The target is a DUF3168 domain-containing protein from Pseudomonadota.

Target sequence: MSAERSFHAALLAGLRAGLGAQVNAIVQGPSATAAAPYVELGELLAGDWSTKDAAGRELRSLVLIRDGSDVPDRAQALGDAAEAALSSLGPALGDWRLVSLVLIRRRLVRERPGWLVLLEHRARLLAG

Starting minibinder sequence: SESRAEIAAELRFLFRLLFRRFRGNREETERIMRELVKDDPEAQEIFAEFLRFIDANGGEQYLQ

Modelled complex:
């Protein structure tokens, strides 16, 4: 299985385990029908990160958390839970090792109505 | 450290993803992108260049 597919599956499983009881849906890509609060996992950006001796991939992910409350508190708590869930991933992801997973950016943004939390991570994986 | 080309690729990817998320609403997508890069002057410059490129190359049709 590719690094992209392995990491995407692990992300989704981790988000479901960590947030599934707190949200109405965890969706892959845009959804017209998901009711807030929900989590959306976007497609991955992939690049080569091979070493001299091992195949490697660098992946960039964006997790979006939408909440409909007038105040941002639940969106922020869900953001915290998502970070915690992702910090628990790996290190073994099938045929791949998760070498690092780094939060690049976290942003809270006003959506009228409600709030959006965006979490951007960078993952680095090596085969073996 | 990321190269300028790698940053540009990341920003194009994020923009297209958010553009689909907001059902083609460019103004809302730009607002979110500005929040994403607000603390990074190099990314801000590259994002501005990307928007000029879109405008020069057929506008929103290029974002599919």
């Amino acid at each position: 299985m590719s690094a992209e597919r392995s990491f995407h599956a692990a992300l989704l499983a981790g988000l479901r385990a960590g947030l599934g009881a707190q949200v109405n849906a965890i969706v892959q890509g845009p959804s017209a029908t998901a009711a807030a609060p929900y989590v959306e996992l976007g497609e991955l950006l992939a690049g080569d990160w091979s070493t001299k001796d091992a195949a490697g991939r660098e992946l960039r992910s964006l997790v979006l958390i939408r909440d409909g409350s007038d105040v941002p508190d639940r969106a922020q708590a869900l953001g915290d839970a998502a970070e915690a869930a992702l910090s628990s991933l790996g290190p073994a992801l099938g045929d791949w090792r998760l070498v690092s997973l780094v939060l690049i950016r976290r942003r809270l943004v006003r959506e009228r109505p409600g709030w959006l939390v965006l979490l951007e991570h960078r993952a680095r994986l090596l085969a073996g | 450290s990321e190269s300028r080309a790698e940053i540009a690729a990341e920003l194009r990817f994020l923009f297209r993803l958010l553009f689909r998320r907001f059902r083609g609403n460019r103004e809302e997508t730009e607002r979110i992108m500005r929040e994403l890069v607000k603390d990074d002057p190099e990314a801000q410059e590259i994002f501005a260049e990307f928007l000029r490129f879109i405008d020069a190359n057929g506008g929103e049709q290029y974002l599919q």

All structures and binding outcomes here are computed predictions, and none has been measured.

The first variant changes binder alanine 9 to glutamine and arginine 20 to glutamate, both in the first helix. Ala9 only grazes target Leu45, while Arg20 rests on Pro30 and forms a salt bridge with Glu43. It ranks far worse than the starting design, with no reliable pose. Repulsion from target Glu43 is plausible, though Gln9 may contribute.

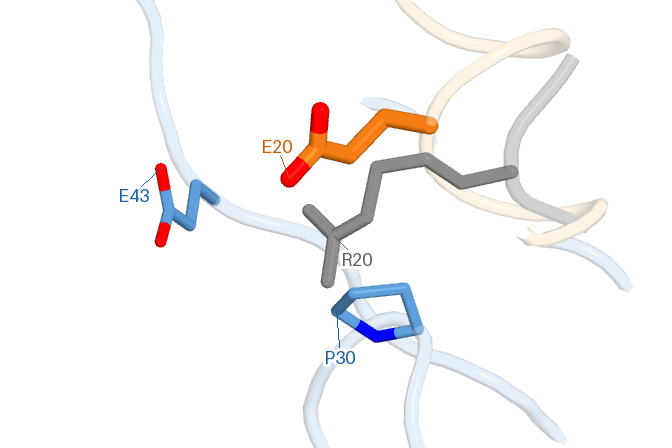
Arginine 20 to glutamate beside target Pro30 and Glu43, with the old side chain gray, the new one orange and target residues blue. Each close-up shows one of several predicted models, with close polar atoms joined by dashes; only those that persist from model to model count as bonds in the text.

Again from the starting design, arginine 20 goes to lysine and arginine 21 to histidine. Binder Arg21 bonds to target Tyr38, Glu40 and Glu111 and touches Leu64, but lies near the like-charged Arg66. Predicted affinity rises sharply, making this the current lead. In a shifted pose, Lys20 keeps the Glu43 salt bridge and hydrogen-bonds to the target's Leu44 backbone. His21 hydrogen-bonds to Glu40 and nestles against Gly29, Pro30, Gly42, Leu62 and Leu64. A compact, largely neutral ring probably suits this shallow surface, though the pair shares the credit.

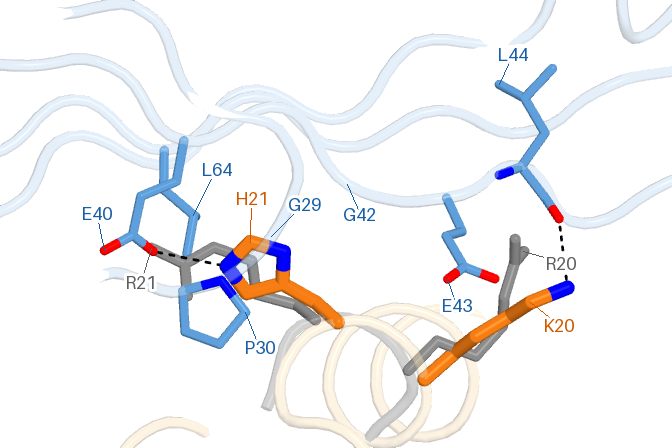
Arginine 20 to lysine and arginine 21 to histidine, with target Pro30, Glu40, Glu43 and Leu44.

Next come leucine 14 to phenylalanine and leucine 17 to proline, in the first helix. Binder Leu14 contacts target Arg105 and Leu118, and Leu17 lies among Leu45, Arg60, Ser61, Leu62 and Glu120. The variant ranks far worse, and its placement is uncertain. Proline may disrupt the helix, but the bulkier Phe14 could also be responsible.

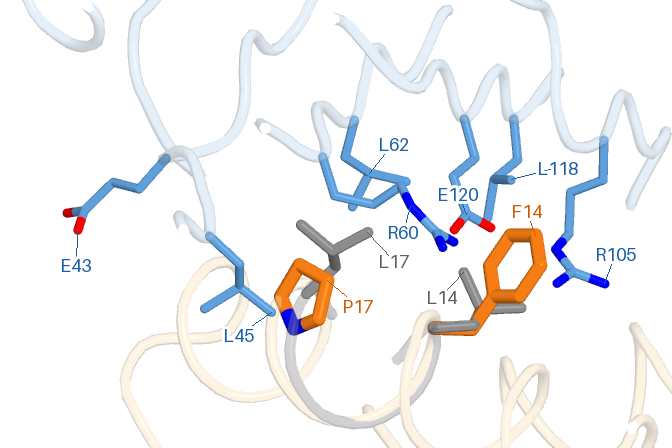
Leucine 14 to phenylalanine and leucine 17 to proline, near target Leu45, Leu62 and Leu118.

The same two positions, both pressed against the target's strands, are tried with leucine 14 to histidine and leucine 17 to histidine. Predicted affinity is much lower. The binder shifts, with His14 hydrogen-bonding to target Glu120 and His17 to Glu40. These bonds apparently cannot repay the loss of hydrophobic side chains around target Leu62.

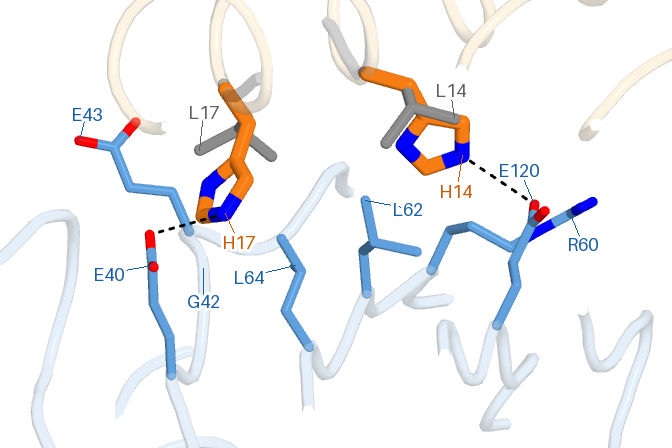
Leucines 14 and 17 to histidine, with target Glu40, Leu62 and Glu120.

Another variant combines arginine 23 to phenylalanine with arginine 31 to glutamate. Arg23, in the binder's loop, touches target Pro30, and Arg31, in its second helix, pairs with target Glu111. It ranks far below the current lead. The pose moves, Phe23 spreads over Pro30, Ser31 and Ala32, and Glu31 finds no lasting partner. The lost charge pair may explain part of the drop.

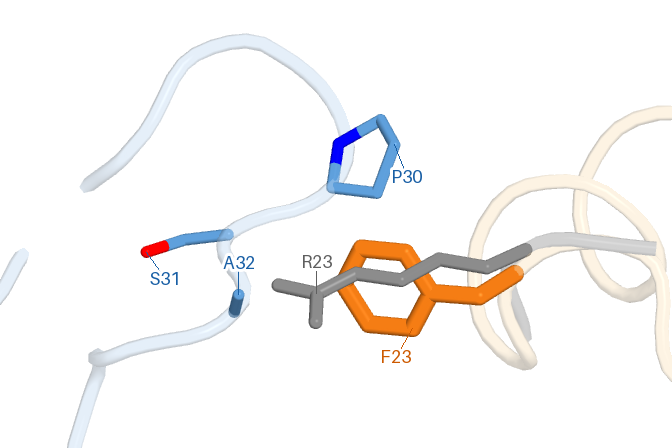
Arginine 23 to phenylalanine against target Pro30, Ser31 and Ala32.

A single mutation, arginine 31 to histidine, alters the binder's salt bridge to target Glu111. Predicted affinity falls. His31 still hydrogen-bonds to Glu111, which suggests that a long, positively charged side chain serves this acid better than a hydrogen bond alone.

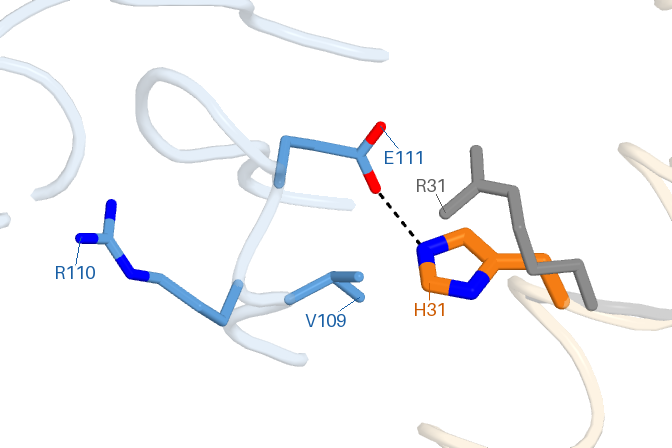
Arginine 31 to histidine near target Glu111.

Leucine 17 to arginine is then paired with arginine 23 to asparagine. The old binder residues sit in the target's Leu45–Leu62 patch and on Pro30, respectively. The pair ranks much worse. Arg17 reaches the backbones of target Glu43 and Arg60 but brings its charge close to the Arg60 side chain, while Asn23 hardly meets Pro30. Repulsion and poorer hydrophobic packing are both likely costs.

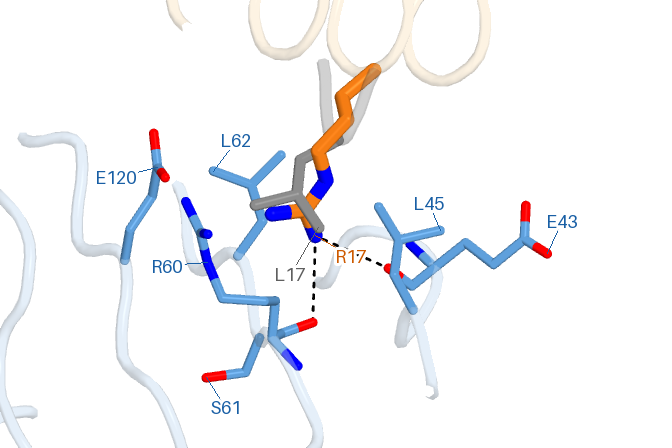
Leucine 17 to arginine among target Glu43, Leu45, Arg60 and Leu62.

The next mutations are leucine 18 to tyrosine and leucine 36 to phenylalanine. Binder Leu18 touches target Leu62 from the first helix, and Leu36 touches Arg107 and Val109 from the second. Predicted affinity falls steeply, and no dependable pose emerges. The larger rings may crowd the interface or the binder's core, but their effects cannot be separated.

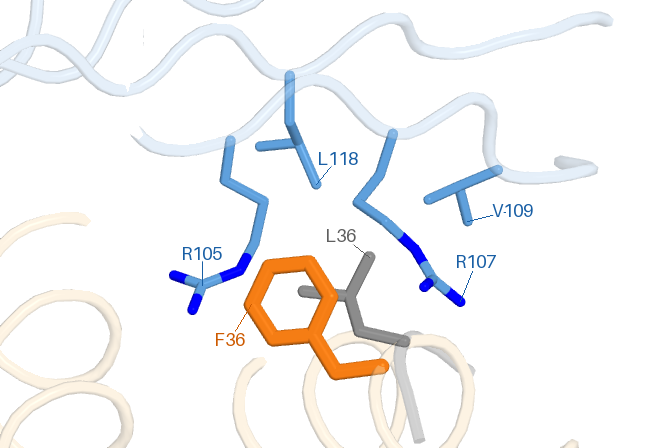
Leucine 36 to phenylalanine near target Arg107 and Val109.

Histidine 21 to alanine removes the binder ring that lies on target Gly29, Pro30 and Gly42 and bonds to Glu40. This ranks far worse. Ala21 only skims that surface and cannot make the hydrogen bond. With no other mutation present, the result indicates that the histidine's fit, its bond or both matter greatly.

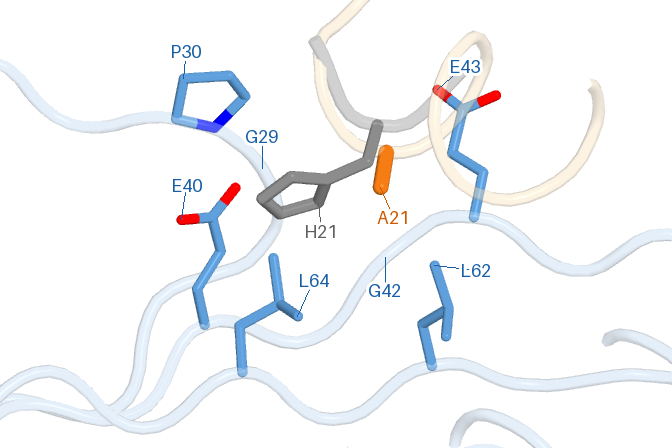
Histidine 21 to alanine, with target Gly29, Pro30, Glu40 and Gly42.

Leucine 36 to tyrosine changes the binder residue resting on target Arg107 and Val109. Predicted affinity is higher, and this becomes the current lead, keeping Lys20 and His21. Tyr36 retains both contacts and adds a hydrogen bond to Arg107, a plausible source of the gain. Elsewhere, binder Phe13 meets target Leu45, while Lys20 loses its salt bridge to Glu43. Since a ring fits at position 36, suspicion for the earlier paired result moves toward Tyr18.

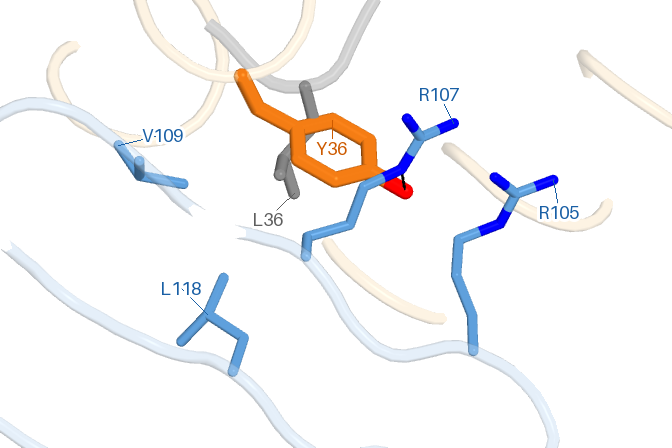
Leucine 36 to tyrosine beside target Arg107 and Val109.

On this background, phenylalanine 13 goes to glutamine and lysine 20 to arginine. Binder Phe13 covers target Leu45 and Arg60, while Lys20 lies along Glu43 and bonds to the Leu44 backbone. The variant ranks far worse. Gln13 keeps only the Arg60 contact, and Arg20 forms a salt bridge with Glu43 but lacks the backbone bond. Either loss could matter.

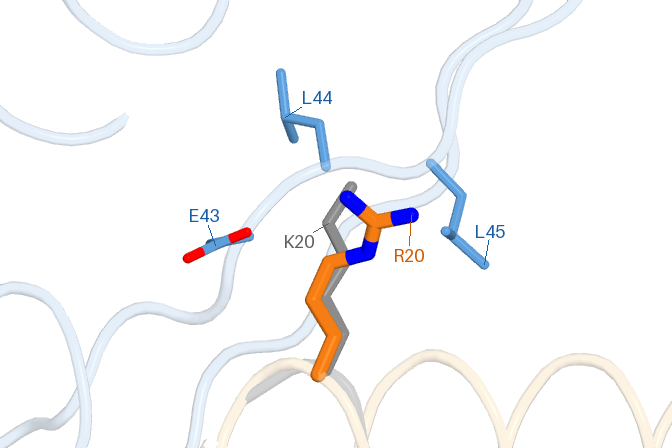
Lysine 20 to arginine, from the paired variant, with target Glu43, Leu44 and Leu45.

Lysine 20 to arginine is also tried alone, at the same contact with target Glu43 and Leu44. Predicted affinity is again much lower. Arg20 pairs with Glu43 and touches Leu45, without bonding to Leu44. Positive charge is evidently not enough, and lysine's smaller tip probably fits better against the target backbone.

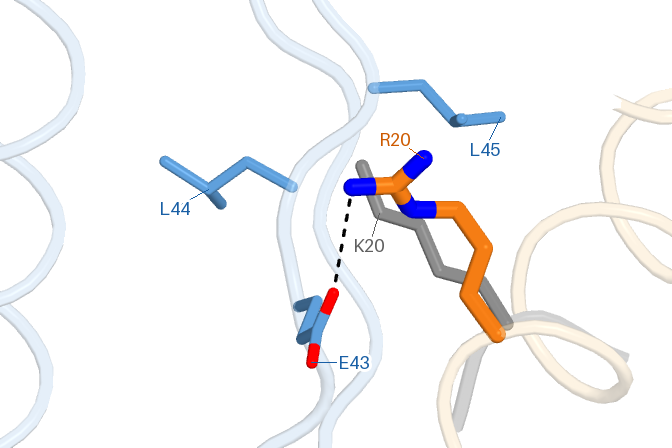
Lysine 20 to arginine alone, with target Glu43, Leu44 and Leu45.

Leucine 14 to isoleucine and leucine 17 to phenylalanine follow. Both binder leucines now touch target Leu62, with Leu17 also reaching Leu45 and Arg60. Predicted affinity is about unchanged, and the current lead stays. In a shifted pose, Ile14 contacts Leu62 and Glu120, and Phe17 lies on Glu40, Gly42, Leu62 and Leu64. This patch seems to tolerate different shapes more readily than added polarity.

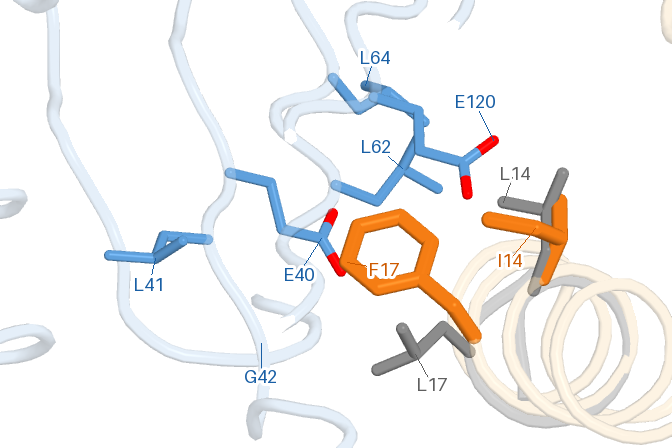
Leucine 14 to isoleucine and leucine 17 to phenylalanine, with target Gly42, Leu62 and Leu64.

Lysine 20 to tryptophan replaces the binder's link to target Glu43 and the Leu44 backbone. It ranks far worse, with no trustworthy pose. A broad, uncharged ring is probably a poor match for a site occupied by a slender amine.

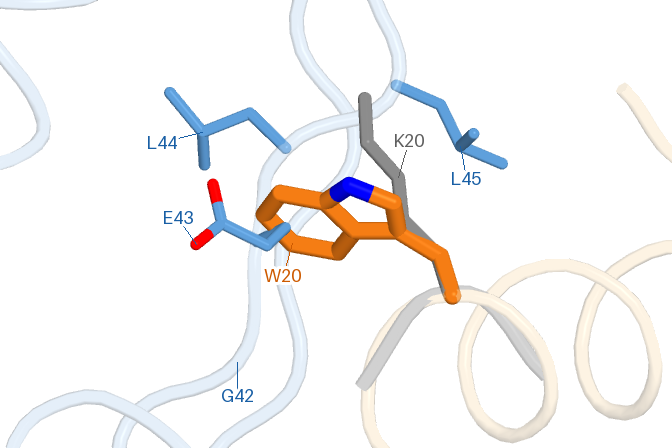
Lysine 20 to tryptophan near target Glu43 and Leu44.

Phenylalanine 13 to arginine changes the binder's cover over target Leu45 and Arg60. Predicted affinity drops sharply. Arg13 gains a salt bridge to Glu120, but leaves Leu45 and sits close to the positive Arg60. The new charge pair seems too little to offset repulsion and lost packing.

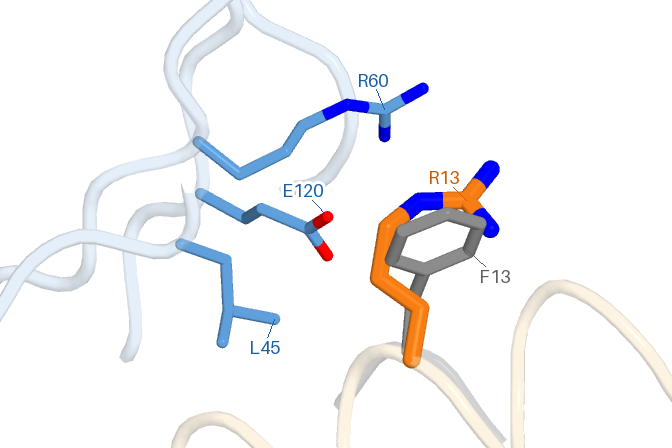
Phenylalanine 13 to arginine among target Leu45, Arg60 and Glu120.

A further variant takes lysine 20 to glutamine and arginine 23 to leucine, the binder residues at target Glu43 and Leu44 and at Pro30, respectively. It ranks much worse. Gln20 hydrogen-bonds to the Glu43 and Leu44 backbones, and Leu23 still touches Pro30. The missing positive charges may matter, as may binder Tyr36 losing its bond to target Arg107, but the contacts give no clear answer.

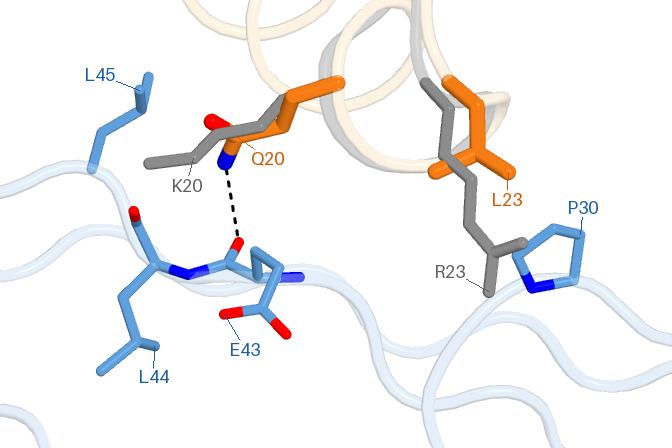
Lysine 20 to glutamine and arginine 23 to leucine, with target Pro30, Glu43 and Leu44.

Phenylalanine 13 to asparagine comes with arginine 23 to asparagine, replacing binder contacts with target Leu45 and Arg60 and with Pro30. Predicted affinity is far lower. Both asparagines make only glancing contact, so they are probably too short and polar to cover these surfaces.

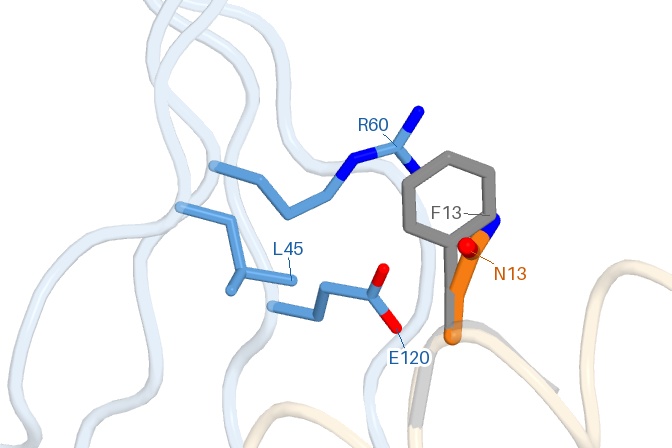
Phenylalanine 13 to asparagine near target Leu45, Arg60 and Glu120.

Glutamate 10 to glutamine and glutamate 35 to threonine each remove a binder charge. Glu10, in the first helix, just brushes target Arg105, while Glu35, in the second, touches Val109 and Arg110 and pairs with Arg112. The variant ranks far worse. Gln10 hydrogen-bonds to Arg105, Thr35 keeps only Val109, and neighbouring Tyr36 loses its bond to Arg107. A looser hold by the second helix is one possible cause.

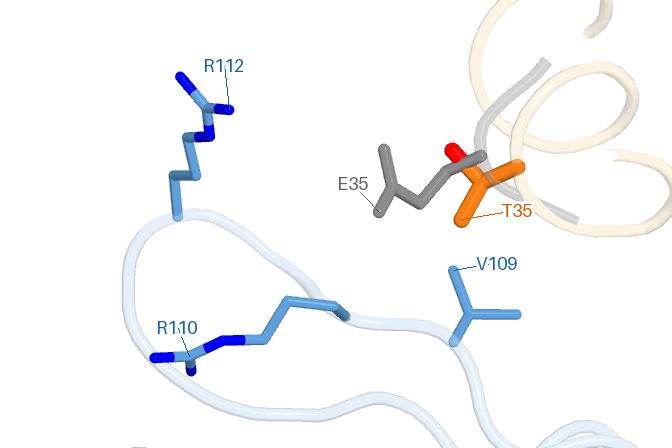
Glutamate 35 to threonine beside target Val109, Arg110 and Arg112.

Glutamate 35 to arginine is combined with tyrosine 36 to valine. Binder Glu35 has its salt bridge to target Arg112, and Tyr36 bonds to Arg107 and touches Val109. Predicted affinity rises, giving a new current lead. Arg35 lies on Val109, hydrogen-bonds to the Arg110 backbone and pairs with Glu111, while Val36 simply rests on Arg107. The arginine's bonds may outweigh the lost tyrosine bond, though neither mutation is tested alone.

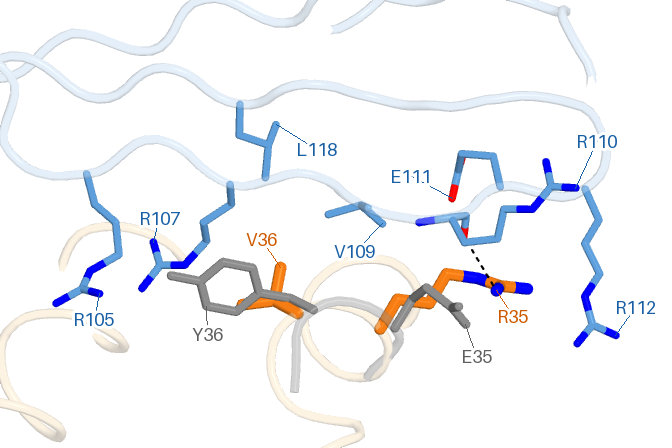
Glutamate 35 to arginine and tyrosine 36 to valine, with target Arg107, Val109, Arg110 and Glu111.

This is the best design overall. It carries Lys20, His21, Arg35 and Val36, has a confidently predicted interface and ranks far better than the starting design.

Final sequence: SESRAEIAAELRFLFRLLFKHFRGNREETERIMRRVVKDDPEAQEIFAEFLRFIDANGGEQYLQ

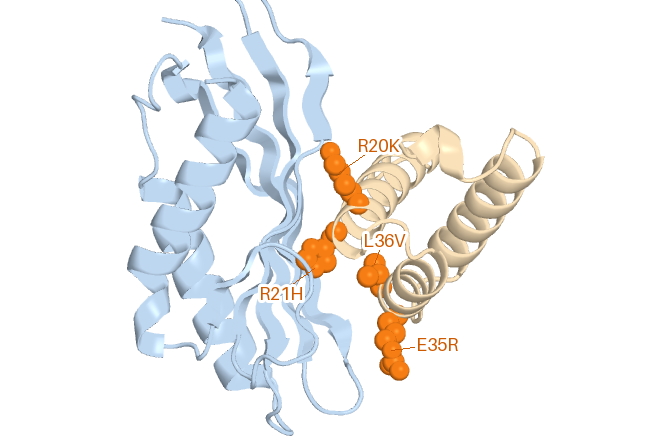
The final complex, with the target pale blue, the binder pale orange and side chains that differ from the start as orange spheres.

Against this target, the predictions favor a hydrophobic face on the binder's first helix, with Phe13 over target Leu45 and Arg60, and leucines at 14, 17 and 18 around Leu62. Isoleucine 14 with phenylalanine 17 is an even trade. Beside that face, they favor lysine at binder position 20 for target Glu43 and the Leu44 backbone, and histidine at 21 for Glu40 and the surface around Gly42.

On the second helix, the predictions favor long side chains that reach the target's Val109–Arg112 stretch, with arginines at 31 and 35 pairing with Glu111. Binder position 36, against target Arg107, accepts tyrosine, or valine alongside Arg35.

They argue against polar or charged residues in the hydrophobic face, especially arginine near target Arg60, and against proline within the helix, bulkier residues at 20 or alanine at 21. Binder Arg23 is worth keeping provisionally, since every variant replacing it ranks far worse, though always with a second mutation present.